The starting design is a helical minibinder of 78 residues, modelled against an archaeal molybdopterin synthase sulfur carrier subunit. All structures and outcomes here are computed predictions, and none comes from an assay.

Starting design: QKEKKKKLKKIKKKIKKEFIEYYKEAKKKGIIKNKILIVDDFLAEKFSKELEIFQYYFDKDDFKELVKELDEIAKKLQ

Target: MAEVFAWKIHLRFFGPAQDQAGVKETVMAVVEGTTVGDVIERLQLDNWMGDRLKTAIDGRIVNKDELLYDGAELAFLPPVSGG

This is the structural model for those sequences.
Amino acid sequence: MAEVFAWKIHLRFFGPAQDQAGVKETVMAVVEGTTVGDVIERLQLDNWMGDRLKTAIDGRIVNKDELLYDGAELAFLPPVSGG
Amino acid sequence: QKEKKKKLKKIKKKIKKEFIEYYKEAKKKGIIKNKILIVDDFLAEKFSKELEIFQYYFDKDDFKELVKELDEIAKKLQ
């Protein structure tokens, strides 16, 4: 089966990330080999919260090195107050 | 191969023209404040609607180049 060179992923923004992104959710076409960190950079969120920015793919907390895949739901989670 | 590449150039030219109109409309509506994804939002919609065209005519590098070209257009229209 021929592999497509790019995938459609779903972005969801929770809490303050909604204000930063300007949307609650959207879609993005990313090429194969794109990481969570690449998406953060594309969205210009890499300077917003620094290391406090939490992300999940399909409900699983992931770090910036995690690869995306076709149909992935990448969530930008609200910060946890107090701890 | 030659004919495929020639068609690719035509397809990219059409996509760029459509993006210009998309950008101008977004600017009128004030959506440019949320400029993080203007190119990506446009391309995700286009990619979905014309998946077969992208799968046949584009490779990974062609798609990345298109993104960069649309980014430059957005900068000029800003």

The binder's second helix lies along the target's strands, touching Thr26 through Ala29. Binder residues Phe47, Phe54, Phe58 and Phe63 gather around the target's loop residue Phe5, while the binder's Asp40 and Asp71 form salt bridges with target Arg42. Each candidate swaps binder residues in the template, the best design so far, and is compared with it.

What happens with phenylalanine in place of Leu37 and glutamate in place of Asp40?

The candidate scores level with the template, which stays. On the second helix, Phe37 keeps leucine's contacts with target Thr26 and Leu43 and adds Phe13, Ala21 and Val23. Glu40 preserves the salt bridge to target Arg42. Touching more surface brings this pair no net gain.

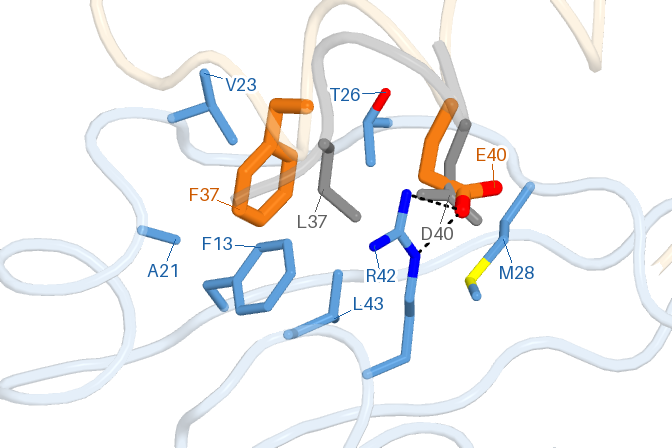
Leu37 to phenylalanine and Asp40 to glutamate near target Phe13, Met28, Arg42 and Leu43, with old side chains gray, new ones orange and target residues blue. The close-ups each come from a single predicted structure, whose polar contacts are dashed; the text counts only contacts that most of the models share.

How do phenylalanine in place of Gln55 and asparagine in place of Asp59 fare?

They outperform the template in silico, and both are kept. On the third helix, glutamine meets only target Val4, whereas the ring also covers Phe5. Loop position 59 just grazes that Phe5 either way. Added hydrophobic packing is a plausible cause, though neither swap is tested alone.

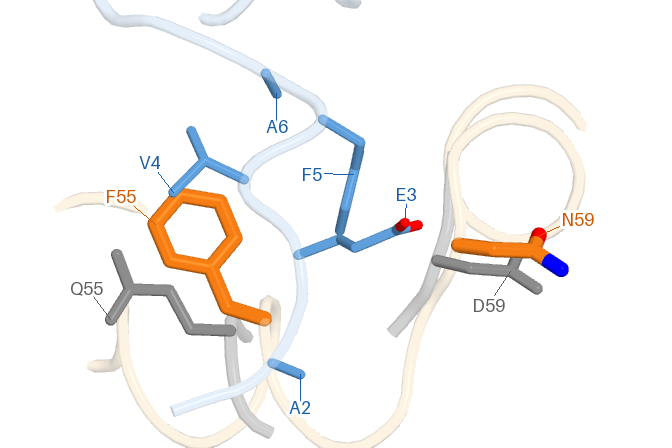
Gln55 to phenylalanine and Asp59 to asparagine, beside target Ala2 through Ala6.

What about lysine in place of Asp41 and aspartate in place of Ser48?

The predicted effect is positive, and this candidate becomes the template. On the second helix, serine's hydrogen bond to target Lys8 gives way to a salt bridge, while Lys41 only brushes target Thr26 and Val27. The charge pairing may explain the gain, but its share cannot be separated.

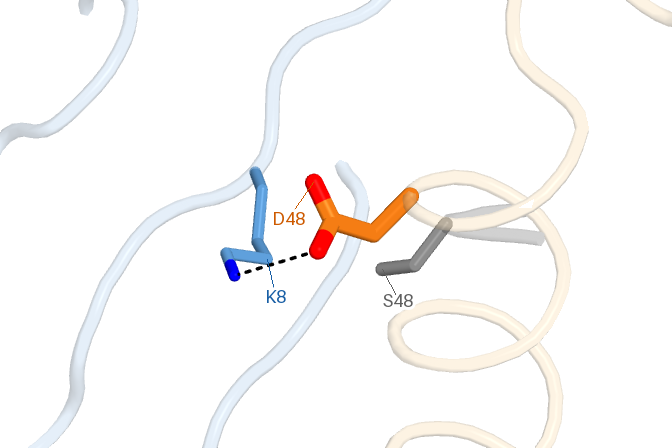
Ser48 to aspartate, with target Lys8.

Does anything change with arginine in place of Lys28 and leucine in place of Phe47?

The pair is predicted to be harmless but no help, so the template stands. Position 28, on the first helix, has no lasting target contact. On the second, Phe47 touches target Ala6, Trp7 and Ala29, and leucine retains only Ala6. New contacts elsewhere, including a backbone hydrogen bond between binder Asp40 and target Ala29, may compensate.

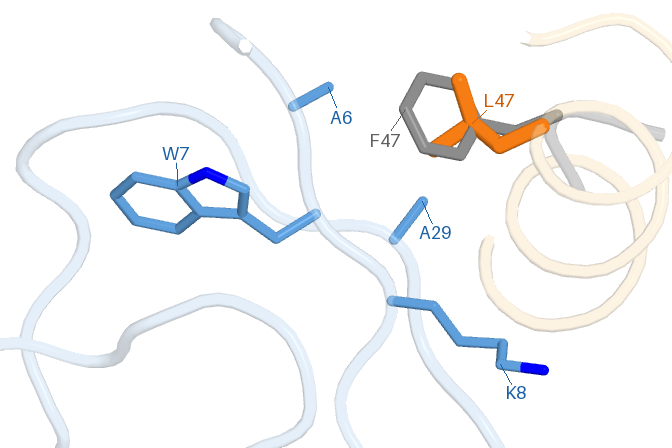
Phe47 to leucine, among target Ala6, Trp7, Lys8 and Ala29.

What does leucine in place of Asn59 do?

It scores below the template and is dropped. Both side chains merely skim target Phe5, so the contacts do not explain the decline. A polar residue may simply suit this binder loop better.

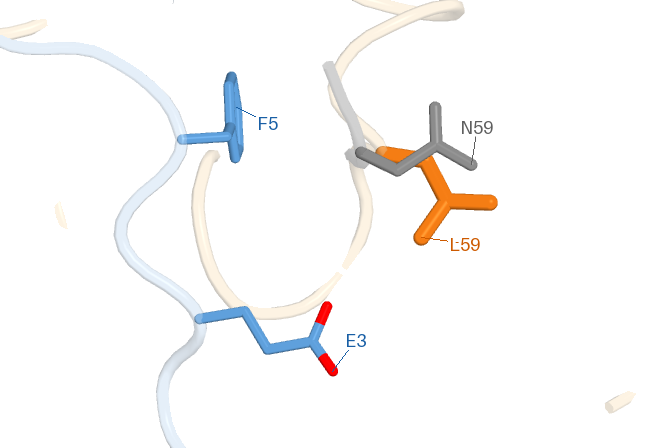
Asn59 to leucine, near target Glu3 and Phe5.

And leucine in place of Ile32?

This swap is predicted to be harmful and is not kept. Neither residue makes steady target contact from this loop, although binder Ile36 loses touch with target Arg42. The cause is unclear and may be indirect.

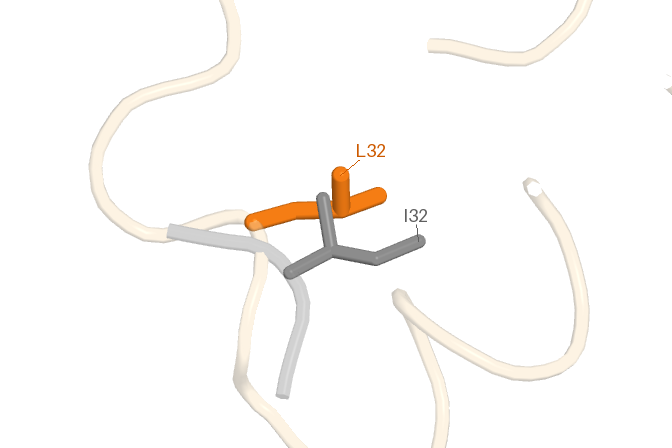
Ile32 to leucine, with no target residue near enough to draw.

What if leucine in place of Ile32 comes with leucine in place of Phe47?

The candidate scores far below the template. Leu47 reaches target Ala6, Trp7 and Lys8 but gives up Ala29. Binder Phe55 and Phe58 part from target Val4 and Phe5, respectively, and binder Lys60 loses its hydrogen bond to the target's Glu32 backbone. Together the swaps seem to loosen the neighboring interface, and neither is kept.

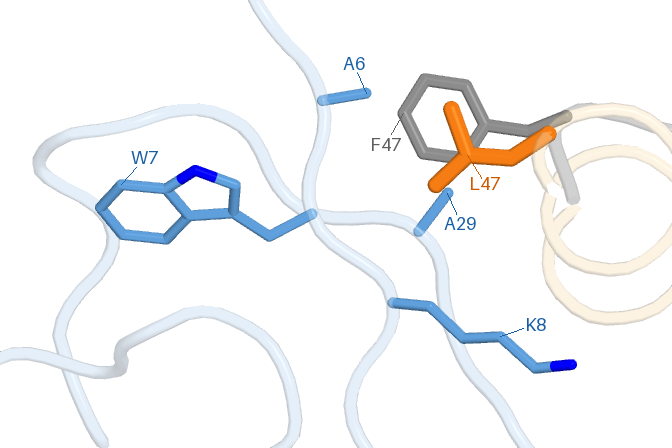
Phe47 to leucine, facing target Ala6, Trp7, Lys8 and Ala29.

How does glutamate in place of Asp40 do alone?

It outperforms the template in silico and is carried forward. Like aspartate, it lies against target Met28 and pairs with Arg42, while binder Lys60 gains contact with target Phe5. The longer side chain may allow a more comfortable salt bridge. Its earlier neutral showing involves both Phe37 and a different template, either of which could mask a benefit.

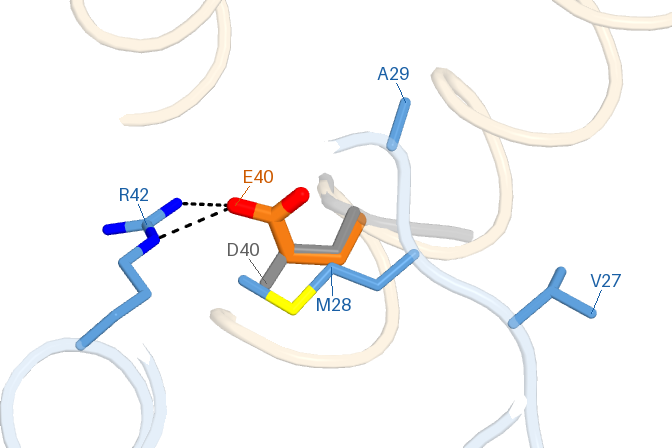
Asp40 to glutamate, with target Val27, Met28, Ala29 and Arg42.

What follows from leucine in place of Ile32 and leucine in place of Phe54?

The predicted effect is strongly negative, and the template stays. Leu32 now reaches target Val23, and position 54, on the third helix, only grazes target Phe5 before and after. However, binder Phe47 loses target Ala6, Trp7 and Ala29. Phe54 may brace the binder's aromatic cluster, though this pair cannot establish that.

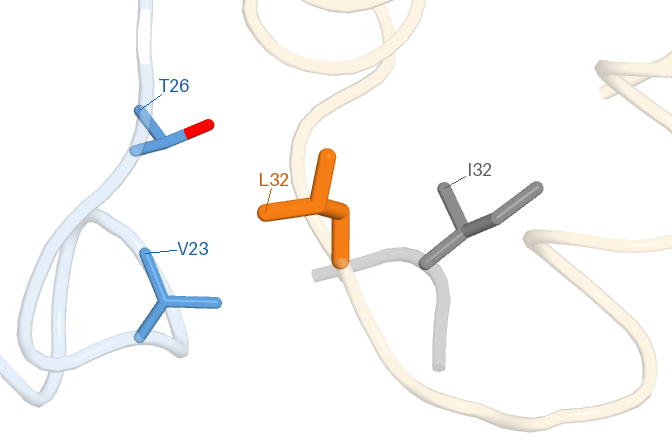
Ile32 to leucine near target Val23 and Thr26, with the old binder overlaid on the new pose.

Where do arginine in place of Lys28 and leucine in place of Ile32 leave the design?

It scores about even with the template, and neither swap is adopted. Arg28 finds no steady partner on the target, while Leu32 again meets target Val23. The cost of Leu32 therefore appears to depend on its surroundings.

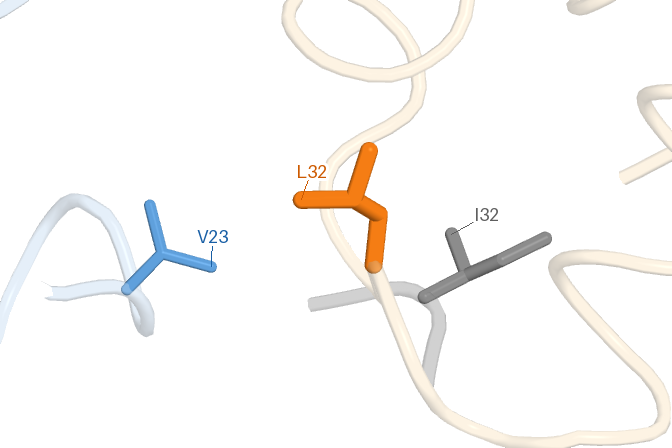
Ile32 to leucine, beside target Val23.

What is the effect of leucine in place of Ile53?

The swap is predicted to be neutral, leaving the template as it is. This third-helix position has no regular target contact with either residue, and their similar size and hydrophobicity probably make them interchangeable here.

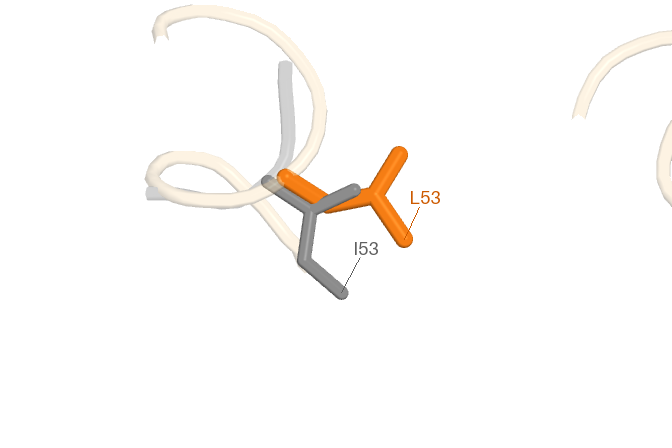
Ile53 to leucine, with no target residue within drawing range.

How about threonine in place of Ile36 and serine in place of Leu37?

The candidate underperforms badly in silico and is discarded. In the template's second helix, Ile36 rests on target Arg42 and Gln44, and Leu37 on Phe13, Ala21 and Leu43. Thr36 instead hydrogen-bonds to the target's Ala21 backbone, and Ser37 to its Arg42. These polar bonds apparently cannot replace the lost hydrophobic packing.

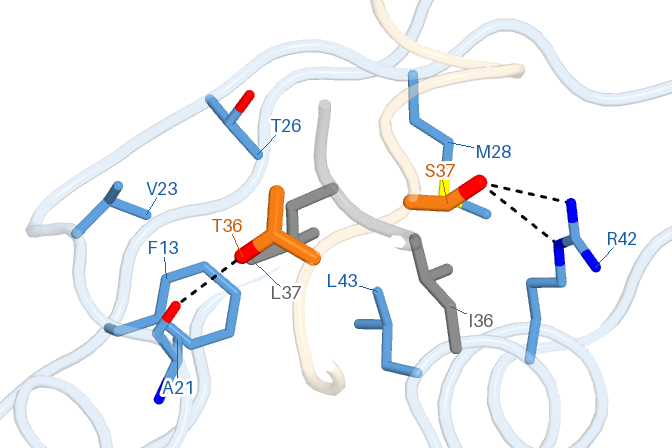
Ile36 to threonine and Leu37 to serine, near target Phe13, Ala21, Arg42 and Leu43.

What comes of tryptophan in place of Phe47 and aspartate in place of Phe55?

The pair is predicted to be very harmful and is set aside. Trp47 touches target Phe5 and Ala6 but loses Trp7 and Ala29. Asp55 leaves target Val4 and Phe5 for Ala2 and the Glu3 backbone. An oversized ring, a charge beside a hydrophobic patch, or both could be responsible.

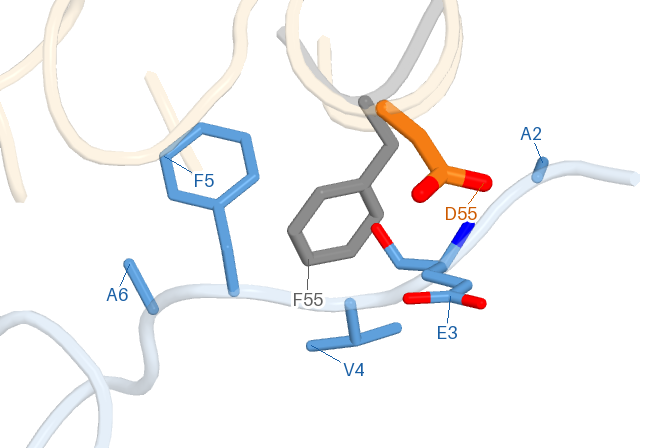
Phe55 to aspartate, alongside target Ala2 through Ala6.

How does the design respond to valine in place of Phe58 and asparagine in place of Asp71?

It scores far below the template, which is retained. The small valine loses the loop's contact with target Phe5 and scarcely reaches Val4. On the fourth helix, uncharged Asn71 forfeits the salt bridge to target Arg42. Either loss could matter.

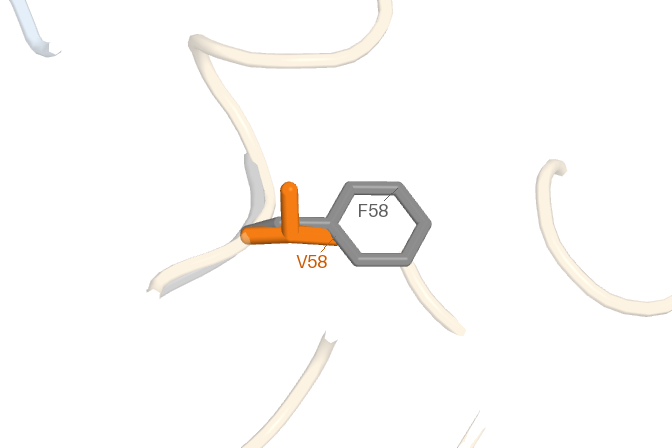
Phe58 to valine, with the old binder overlaid on the new pose and no target residue near enough to draw.

What happens with lysine in place of Phe63?

The predicted effect is negative, so phenylalanine stays. From the fourth helix, the ring spans target Phe5, Ala29 and Val31. Lysine keeps Val31 and hydrogen-bonds to the Ala29 backbone, but loses Phe5, as do binder Phe58 and Lys60. A flexible, charged chain seems a poor match for this nonpolar surface.

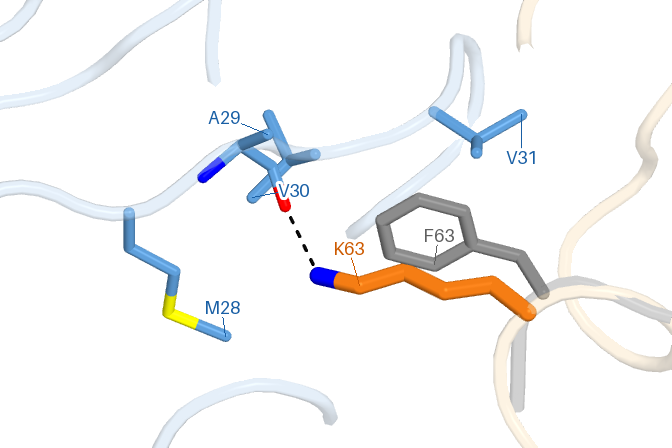
Phe63 to lysine near target Met28 through Val31, with the old binder overlaid on the new pose.

And glutamine in place of Phe47?

It underperforms by a wide margin in silico and is dropped. Glutamine retains only target Ala6, and binder Phe63 also loses target Ala29. Leucine keeps just as little in an earlier, neutral candidate, so polarity may matter more here than the missing contacts alone.

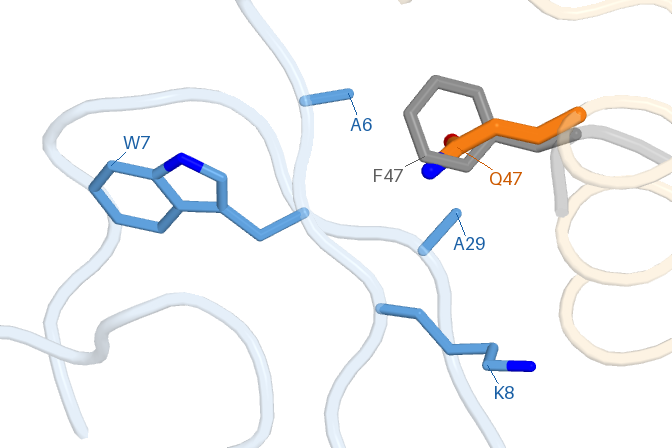
Phe47 to glutamine, with target Ala6, Trp7, Lys8 and Ala29.

What do arginine in place of Tyr56 and isoleucine in place of Phe63 bring?

The candidate scores far below the template and is not adopted. Position 56, on the third helix, has no steady target contact either way. Ile63 holds target Phe5 and Val31 but misses Ala29, while binder Phe58 and Lys64 lose Phe5 and Val31, respectively. The ring's shape may be important, though losing tyrosine could also disturb the binder's fold.

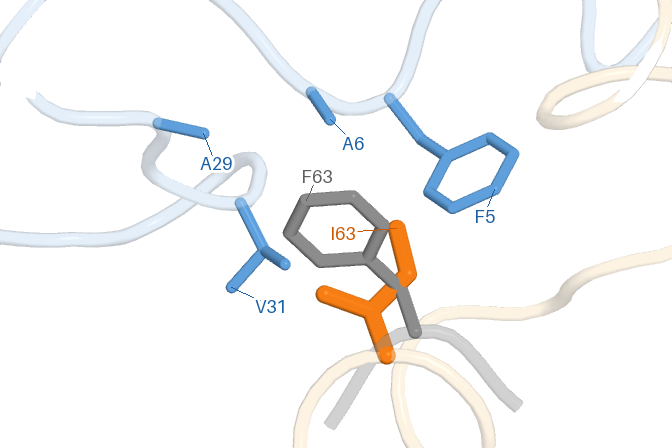
Phe63 to isoleucine, among target Phe5, Ala6, Ala29 and Val31.

The best design overall carries Glu40, Lys41, Asp48, Phe55 and Asn59. It scores far above the starting design, and its interface is predicted with confidence.

Its sequence: QKEKKKKLKKIKKKIKKEFIEYYKEAKKKGIIKNKILIVEKFLAEKFDKELEIFFYYFNKDDFKELVKELDEIAKKLQ

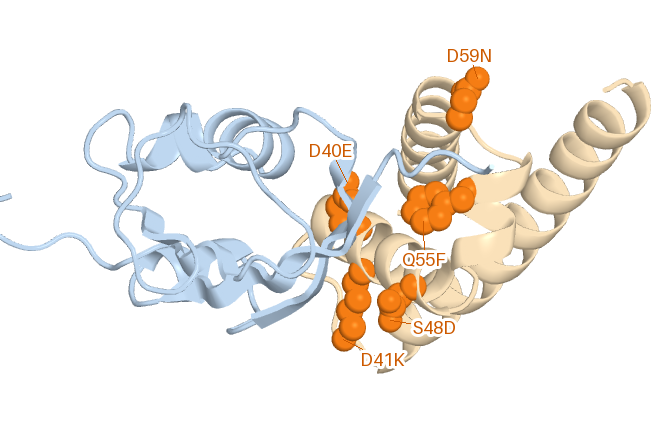
The final complex, with the target pale blue, the binder pale orange and side chains that differ from the start as orange spheres.

The predictions favor a binder that covers this target's hydrophobic surface and pairs with the charges nearby. Phenylalanines at binder positions 55, 58 and 63 surround target Phe5, and another at 47 covers target Ala6, Trp7 and Ala29. Hydrophobic side chains suit binder positions 36 and 37, the latter facing target Phe13, Ala21 and Leu43. Acidic residues suit the target's positive charges, with binder Glu40 and Asp71 meeting its Arg42 and binder Asp48 meeting its Lys8.

The predictions disfavor polar or charged replacements at binder positions 47 and 63, leucine at 59 and, in most settings tried, leucine at 32. Paired swaps also caution against small polar residues at 36 and 37, giving up the rings at 54, 55 or 58, and removing the charge at 71.